User: The target is an N-acetyltransferase from Rheinheimera, possibly a single domain of it: MQLANAKQLWHLQSLFRSAAEVRQWGGEGFSYPLQRQQFLQQLQLPDTEAFVLMNADSLLAFGQICDRFDKIHLARLLVLPAFRRKGLARSLVAGLLQQGLKQWPTRTASLYVYKNNSVAINSYQRMGFEPGPQPAAHRTDLHFMTLPNQACFALAADAPVFINHGEA

The starting binder is an antibody Fv: VH: EVQLQQSGAELVRPGASVKLSCTASGFAFTGFLIHWVKQRPEQGLEWIGRIDPEEDISEYDPSFQGKATITADTSSNTAYLELSSLTSEDTAVYYCTRRLDGGIRGLGYWGQGTSVTVSS VL: DIQMTQSPASLSASVGETVTITCRASGNIENKLAWYQQKQGKSPQLLVYNADNLADGVPSRFSGSGSGTQYSLKINSLQPEDFGSYYCQHLYGTPPFTFGGGTKLEVK

This is the structural model for those sequences.
Amino acid sequence: MQLANAKQLWHLQSLFRSAAEVRQWGGEGFSYPLQRQQFLQQLQLPDTEAFVLMNADSLLAFGQICDRFDKIHLARLLVLPAFRRKGLARSLVAGLLQQGLKQWPTRTASLYVYKNNSVAINSYQRMGFEPGPQPAAHRTDLHFMTLPNQACFALAADAPVFINHGEA
Amino acid sequence: EVQLQQSGAELVRPGASVKLSCTASGFAFTGFLIHWVKQRPEQGLEWIGRIDPEEDISEYDPSFQGKATITADTSSNTAYLELSSLTSEDTAVYYCTRRLDGGIRGLGYWGQGTSVTVSS
Amino acid sequence: DIQMTQSPASLSASVGETVTITCRASGNIENKLAWYQQKQGKSPQLLVYNADNLADGVPSRFSGSGSGTQYSLKINSLQPEDFGSYYCQHLYGTPPFTFGGGTKLEVK
């Protein structure tokens, strides 16, 4: 796992074929058609750090940790289609939690997931996430799921190697 | 351009309350944490607290618990700091601030500050 | 809660000199340390975040270093505009996010 760079972030554009697809993944703050400079700017969020899973030069997965809800909030999680069903979602979450626990060692973790995305919901439940109290003023089409602090440490123990290139 | 515009100077009496405002422009207000910082005359910086305006979740330094109340109005892109039971120790400049874009970084955007003077 | 101890409290130096300001945390802050410059009558300005990352537009004569509980800000070849006050702050873990006591850098 490593910090995401501009080329890796721009590689994600090929995954979205409509405004609806990019907004389903990223939220309402994304424009379509995707333009390189605008897309990269829309991903340059405050209080948020972006990471990728790589195998050599192949981008496998993407995700973010966010300082929200007094939690390690996981956002914009994505496994590239070619690498799905290979356990990479767990590896991605474990790596993100490892990085999040360095920043917030006592927090629980959280994520949103669409209510109609039963595959993702089942995957998060197998990791130990459970439905939690929803924050106020949010969309009713999402579940808010949480993972206790001890479970974050347990899952983070399986994190992939973090590579810091010193220039990222 | 990202800007944090703060309300004007306040001259207030001991025991009163005051509510300071910080209006954001040049960026979407959603998902940002707003921090408040105090600076007494010729003194250093003190972190007061912060708010998640979208979720209305606030956190405070224990020394400001009961003194400071941080709120926000997302429809006007405005954060507020209310100070209660004012004393001479509350005479200070108050800043609102938020982190830089593109990561979990330092406080890179600062308001111009609001001077509060508590006269006995 | 983590307390930040900043030294020296004041420092006199001449233009062209190199100075170092230090900050000690009462516990490990995992490099989540920021440095700020404040000129008289102005808002603070971020110089360094995460211990050693320069904020955009900050001259390269500024550099941050350190890890764990010990951190430093170095200013190479002081310029006239560098005189003012400097503060460290930790942004680690659970609030409060406390500042150091400050260093006033004055012209000799």

Where does it sit?

Reply: It covers the target's Q44 to E49, I65 to D70 and K102 to R107, plus residues near P135, a site made of loops, strands and part of a helix. Every effect on binding here is computed from a predicted structure, and neither structures nor outcomes are measured. Numbering runs sequentially along each chain; binder residues carry VH or VL, and the rest are the target's.

User: What do VH E55F and VH G102S do? In CDR-H2, the glutamate pairs with R68 and touches F69 and P135; in CDR-H3, the glycine makes backbone hydrogen bonds with Q44 and L45.

Reply: This mutant ranks worse than the parent sequence, the best design so far. The phenylalanine lies against R68, F69 and A136 without a salt bridge, and the serine bonds to Q44 but not L45. Either loss could be responsible.

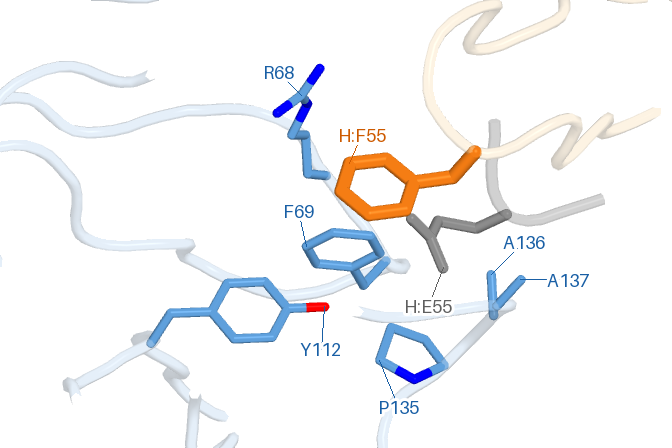
VH E55F is shown near R68, F69 and A136, with the old side chain gray, the new one orange and target residues blue. Throughout, dashed lines are the polar contacts of just the one model drawn; the text follows the consensus of the predictions, so the two can differ.

User: And VH R99H with VH G102A? The CDR-H3 arginine forms salt bridges with D47 and D67, while the glycine holds Q44 and L45.

Reply: They are predicted to weaken binding greatly, leaving no reliable pose. Histidine is shorter and mostly neutral, so probably serves two aspartates poorly, though the alanine may also contribute.

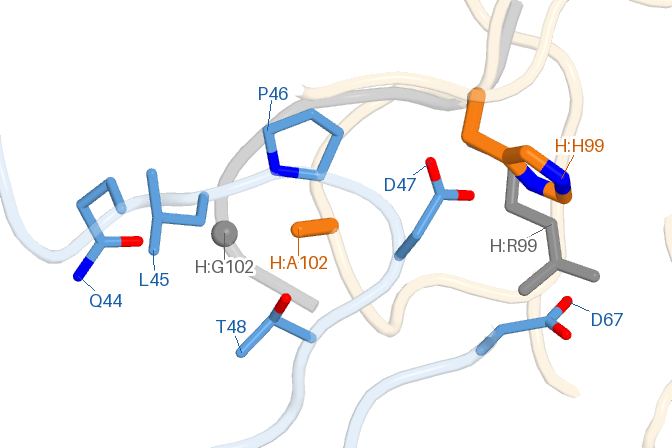
VH R99H and VH G102A are overlaid on the parent's pose near Q44, D47 and D67.

User: How about VH L33P with VH E55W? The CDR-H1 leucine touches D47 and D67 and bonds to D47 through its backbone; the glutamate pairs with R68.

Reply: The mutant ranks far lower, and its placement is uncertain. Proline lacks a backbone NH to donate and tryptophan cannot form a salt bridge, so both are plausible causes.

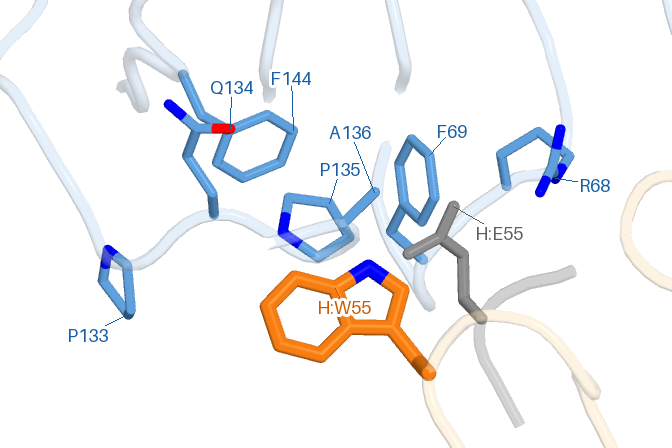
VH E55W appears beside R68, F69 and P135.

User: What of VH G103R with VL K32R? The glycine's backbone bonds with L45, D47 and T48, and the CDR-L1 lysine bonds to Q103.

Reply: Predicted binding is much weaker, with no trustworthy pose. Arginine may not fit where the glycine runs so close to the target backbone, but that edit is not isolated.

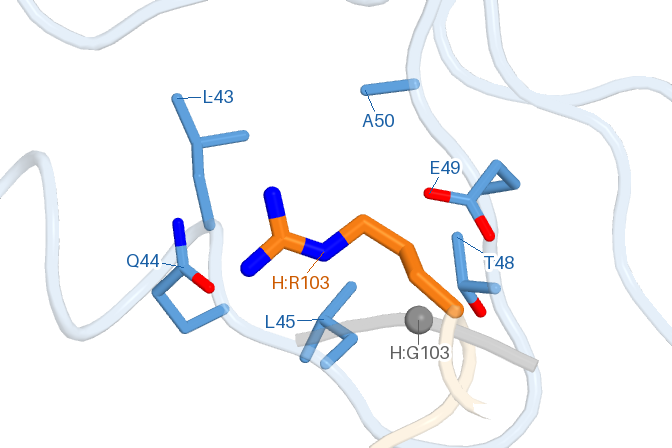
VH G103R is superimposed on the parent's pose near L45, T48 and E49.

User: Suppose VL K32R, at the Q103 contact, comes with VH E54Y, replacing a salt bridge to R68?

Reply: That ranks lower. The tyrosine bonds to H138, and the arginine keeps Q103 and gains a salt bridge with E49. Yet VH I104 loses its E49 bond and VH L33 its D47 bond; those losses and the missing R68 pairing may outweigh the gains.

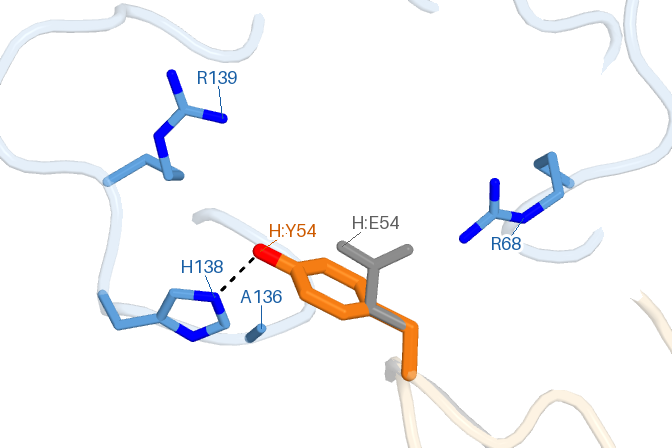
VH E54Y is drawn with R68 and H138.

User: What about VH G102T alone, at the glycine bonding with Q44 and L45?

Reply: It is predicted to bind far more weakly, and no dependable pose emerges. The loop probably needs glycine's small size or backbone freedom here.

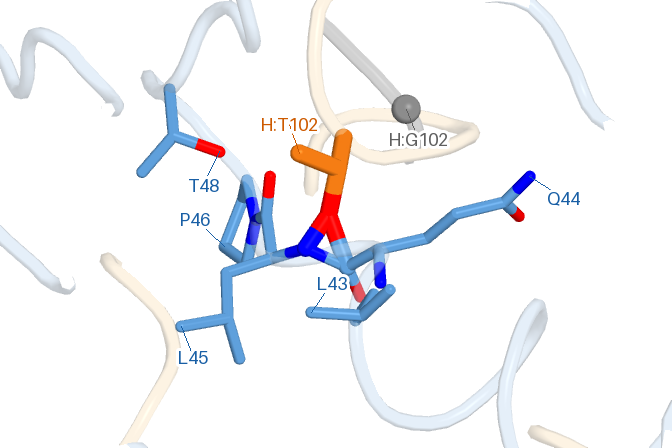
VH G102T is shown by Q44, L45 and P46.

User: And VH G102A with VL G93Y? These glycines make backbone bonds, the first with Q44 and L45, the second from CDR-L3 with Q103.

Reply: The pair ranks much worse, without a settled pose. Either new side chain could disturb a close backbone approach.

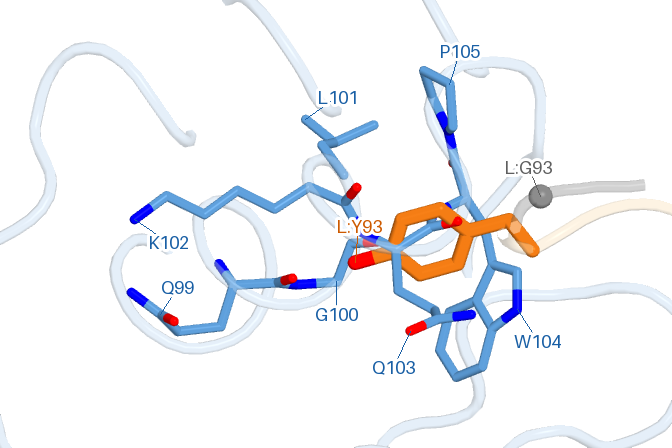
VL G93Y is laid onto the parent's pose near K102, Q103 and W104.

User: How do VH I104V and VL F97Y fare? The isoleucine nestles among D47, T48, E49, I65 and W104, with a backbone bond to E49; the phenylalanine has no consistent contact.

Reply: They rank far lower. The tyrosine gains a hydrogen bond to D67, but valine touches only E49 and W104, and VH G102 and VH G103 each lose a backbone bond. The smaller side chain may anchor the loop less well.

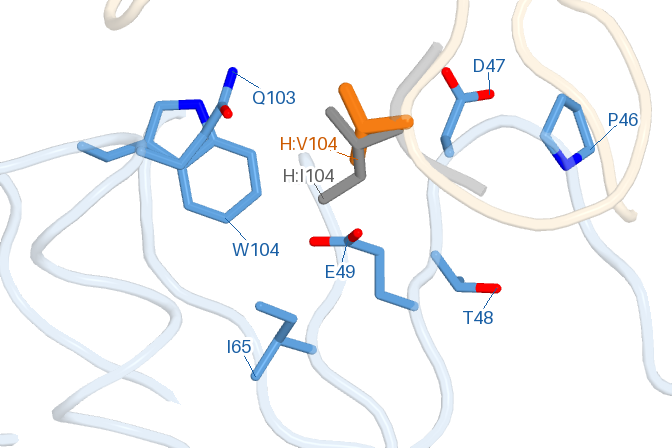
VH I104V sits among E49, I65 and W104.

User: What if that same contact becomes VH I104L, with VL L91G at a leucine whose backbone bonds to Q103?

Reply: This is predicted to weaken binding sharply. The new leucine touches D47, T48, E49 and Q103 but misses I65 and W104, the glycine makes no lasting contact, and VH R99 loses D67. Isoleucine's shape may matter, although both substitutions come with a second edit.

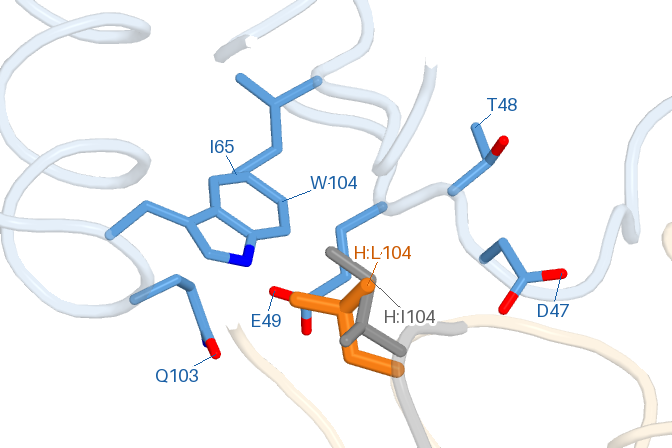
VH I104L is drawn with E49, I65, Q103 and W104.

User: And VH D101G with VH G103S? The aspartate only grazes Q44 to P46, while the glycine bonds with L45, D47 and T48.

Reply: The mutant ranks worse. The new glycine still only brushes the target, serine keeps just the T48 bond, and VH I104 loses its E49 bond and I65 contact. A side chain at VH 103 plausibly shifts the loop.

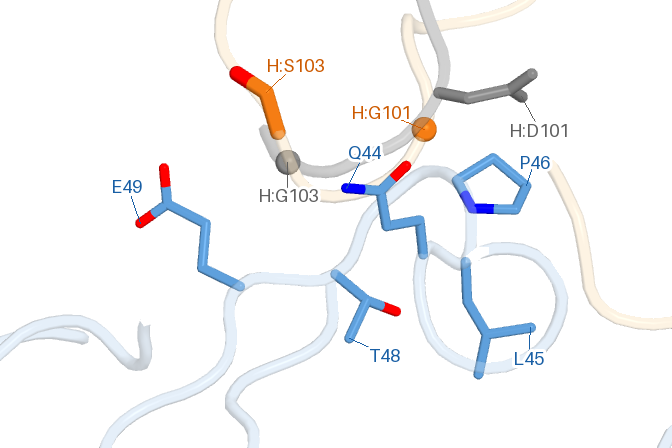
VH D101G and VH G103S appear near Q44, L45, P46 and T48.

User: What happens with VH R99K and VH L100F? The arginine bridges D47 and D67; the leucine skims P46.

Reply: Binding is predicted to be far weaker, and the pose is unresolved. Lysine keeps the charge but lacks arginine's forked tip; alternatively, phenylalanine may crowd the loop.

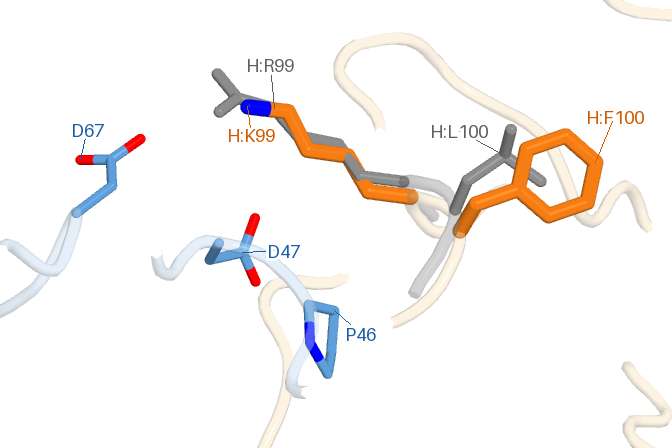
VH R99K and VH L100F are overlaid on the parent's pose by P46, D47 and D67.

User: What about VH R50Y with VH D52Q? In CDR-H2, the arginine pairs with D67, close to the like-charged R107, and the aspartate pairs with R68.

Reply: This ranks much lower, with no convincing placement. Removing both charge pairs probably costs more than any relief of repulsion from R107.

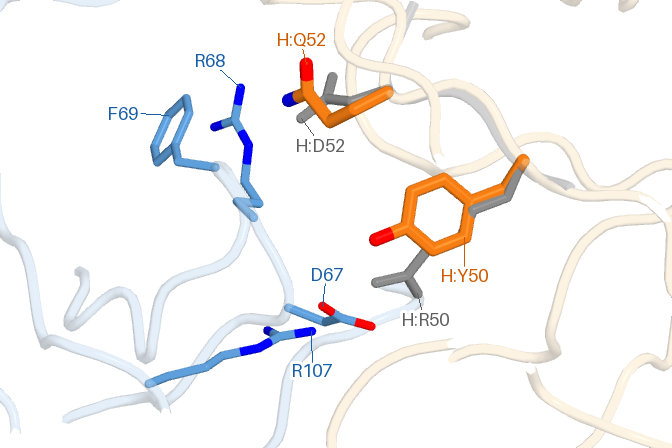
VH R50Y and VH D52Q are superimposed on the parent's pose near D67, R68 and R107.

User: And VH G102Q alone, where the backbone meets Q44 and L45?

Reply: It ranks far worse. Glutamine rests against Q44 but loses both backbone bonds, again suggesting that a side chain interferes here.

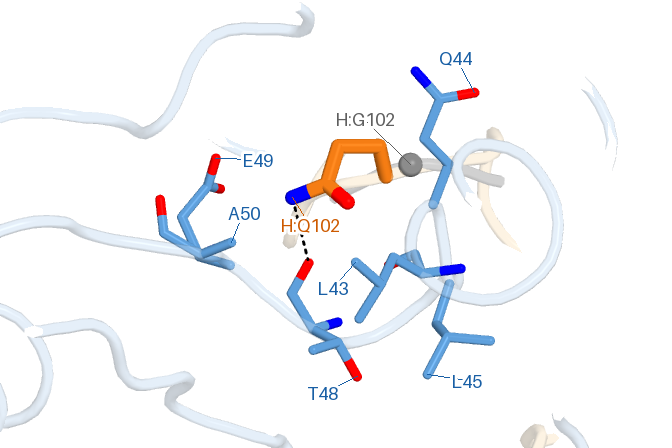
VH G102Q is shown beside Q44 and L45.

User: How about VH G102R with VL G93V, changing the glycines that bond to Q44 and L45 and to Q103?

Reply: The mutant is predicted to bind much more weakly and has no reliable pose. That fits the other VH G102 edits, leaving the valine's role unclear.

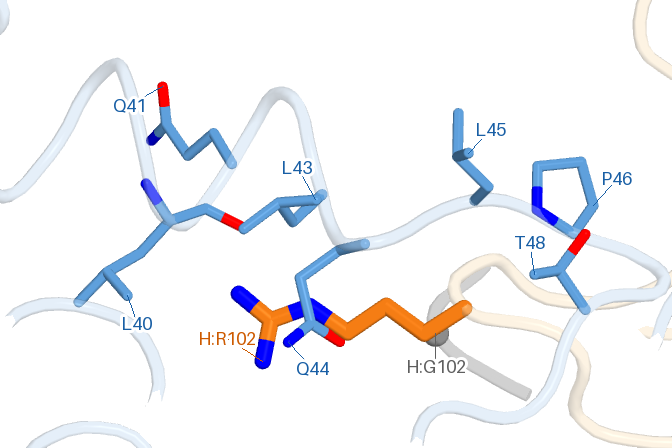
VH G102R is laid onto the parent's pose near Q44, L45 and P46.

User: What does VH F32K do? This CDR-H1 phenylalanine leans on P46.

Reply: It is predicted to strengthen binding, and the mutant becomes the parent sequence. Lysine still touches P46, while VH I57 loses F69. The contacts do not explain the gain, though a positive charge near D47 might help.

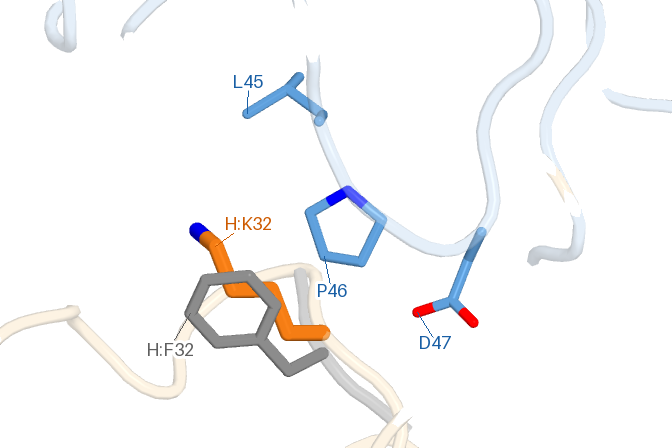
VH F32K is drawn with L45, P46 and D47.

User: And adding VH I57R with VL T94Y? The CDR-H2 isoleucine now has no stable contact, and the CDR-L3 threonine hardly reaches T106.

Reply: The mutant ranks higher, and both edits are kept. Arginine forms a salt bridge with D70; tyrosine lies against W104 and P105 and hydrogen-bonds to T106, including its backbone. VL Y92 and VL G93 gain bonds to K102 and W104, while a few contacts elsewhere disappear. Both longer side chains probably reach underused surface, but their shares cannot be separated.

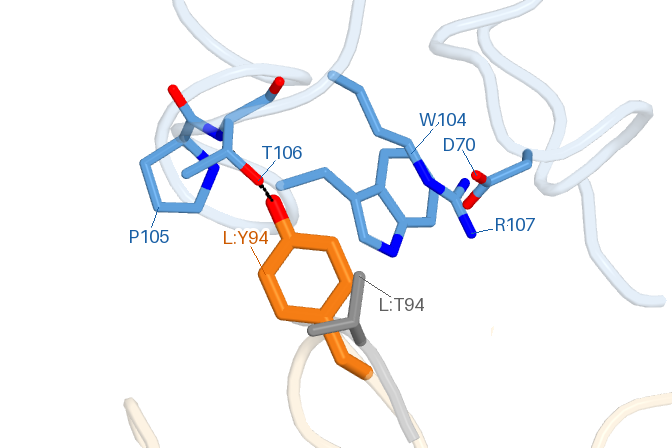
VL T94Y appears beside W104, P105 and T106.

User: Which design is best overall?

Reply: The one carrying VH F32K, VH I57R and VL T94Y, which ranks far better than the start and has a confidently predicted interface: VH: EVQLQQSGAELVRPGASVKLSCTASGFAFTGKLIHWVKQRPEQGLEWIGRIDPEEDRSEYDPSFQGKATITADTSSNTAYLELSSLTSEDTAVYYCTRRLDGGIRGLGYWGQGTSVTVSS VL: DIQMTQSPASLSASVGETVTITCRASGNIENKLAWYQQKQGKSPQLLVYNADNLADGVPSRFSGSGSGTQYSLKINSLQPEDFGSYYCQHLYGYPPFTFGGGTKLEVK

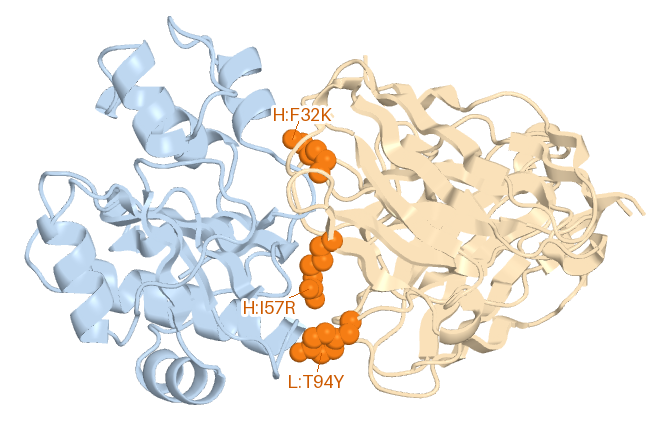
The final complex is shown with the target pale blue, the binder pale orange and changed side chains as orange spheres.

User: What does this target want from a binder?

Reply: The predictions favor a CDR-H3 that lies backbone to backbone along Q44 to T48, with glycine at VH 102 and VH 103, and isoleucine at VH 104 against E49 and W104. They favor complementary charges: VH R99 for D47, VH R50 for D67, and VH D52 and VH E54 for R68. Around that core, they favor lysine at VH 32, and arginine at VH 57 together with tyrosine at VL 94.

The clearest thing to avoid is a side chain at VH 102. Trading salt bridges for aromatics, putting proline at VH 33 and replacing VL G93 also look unfavorable, though that evidence comes only from paired edits.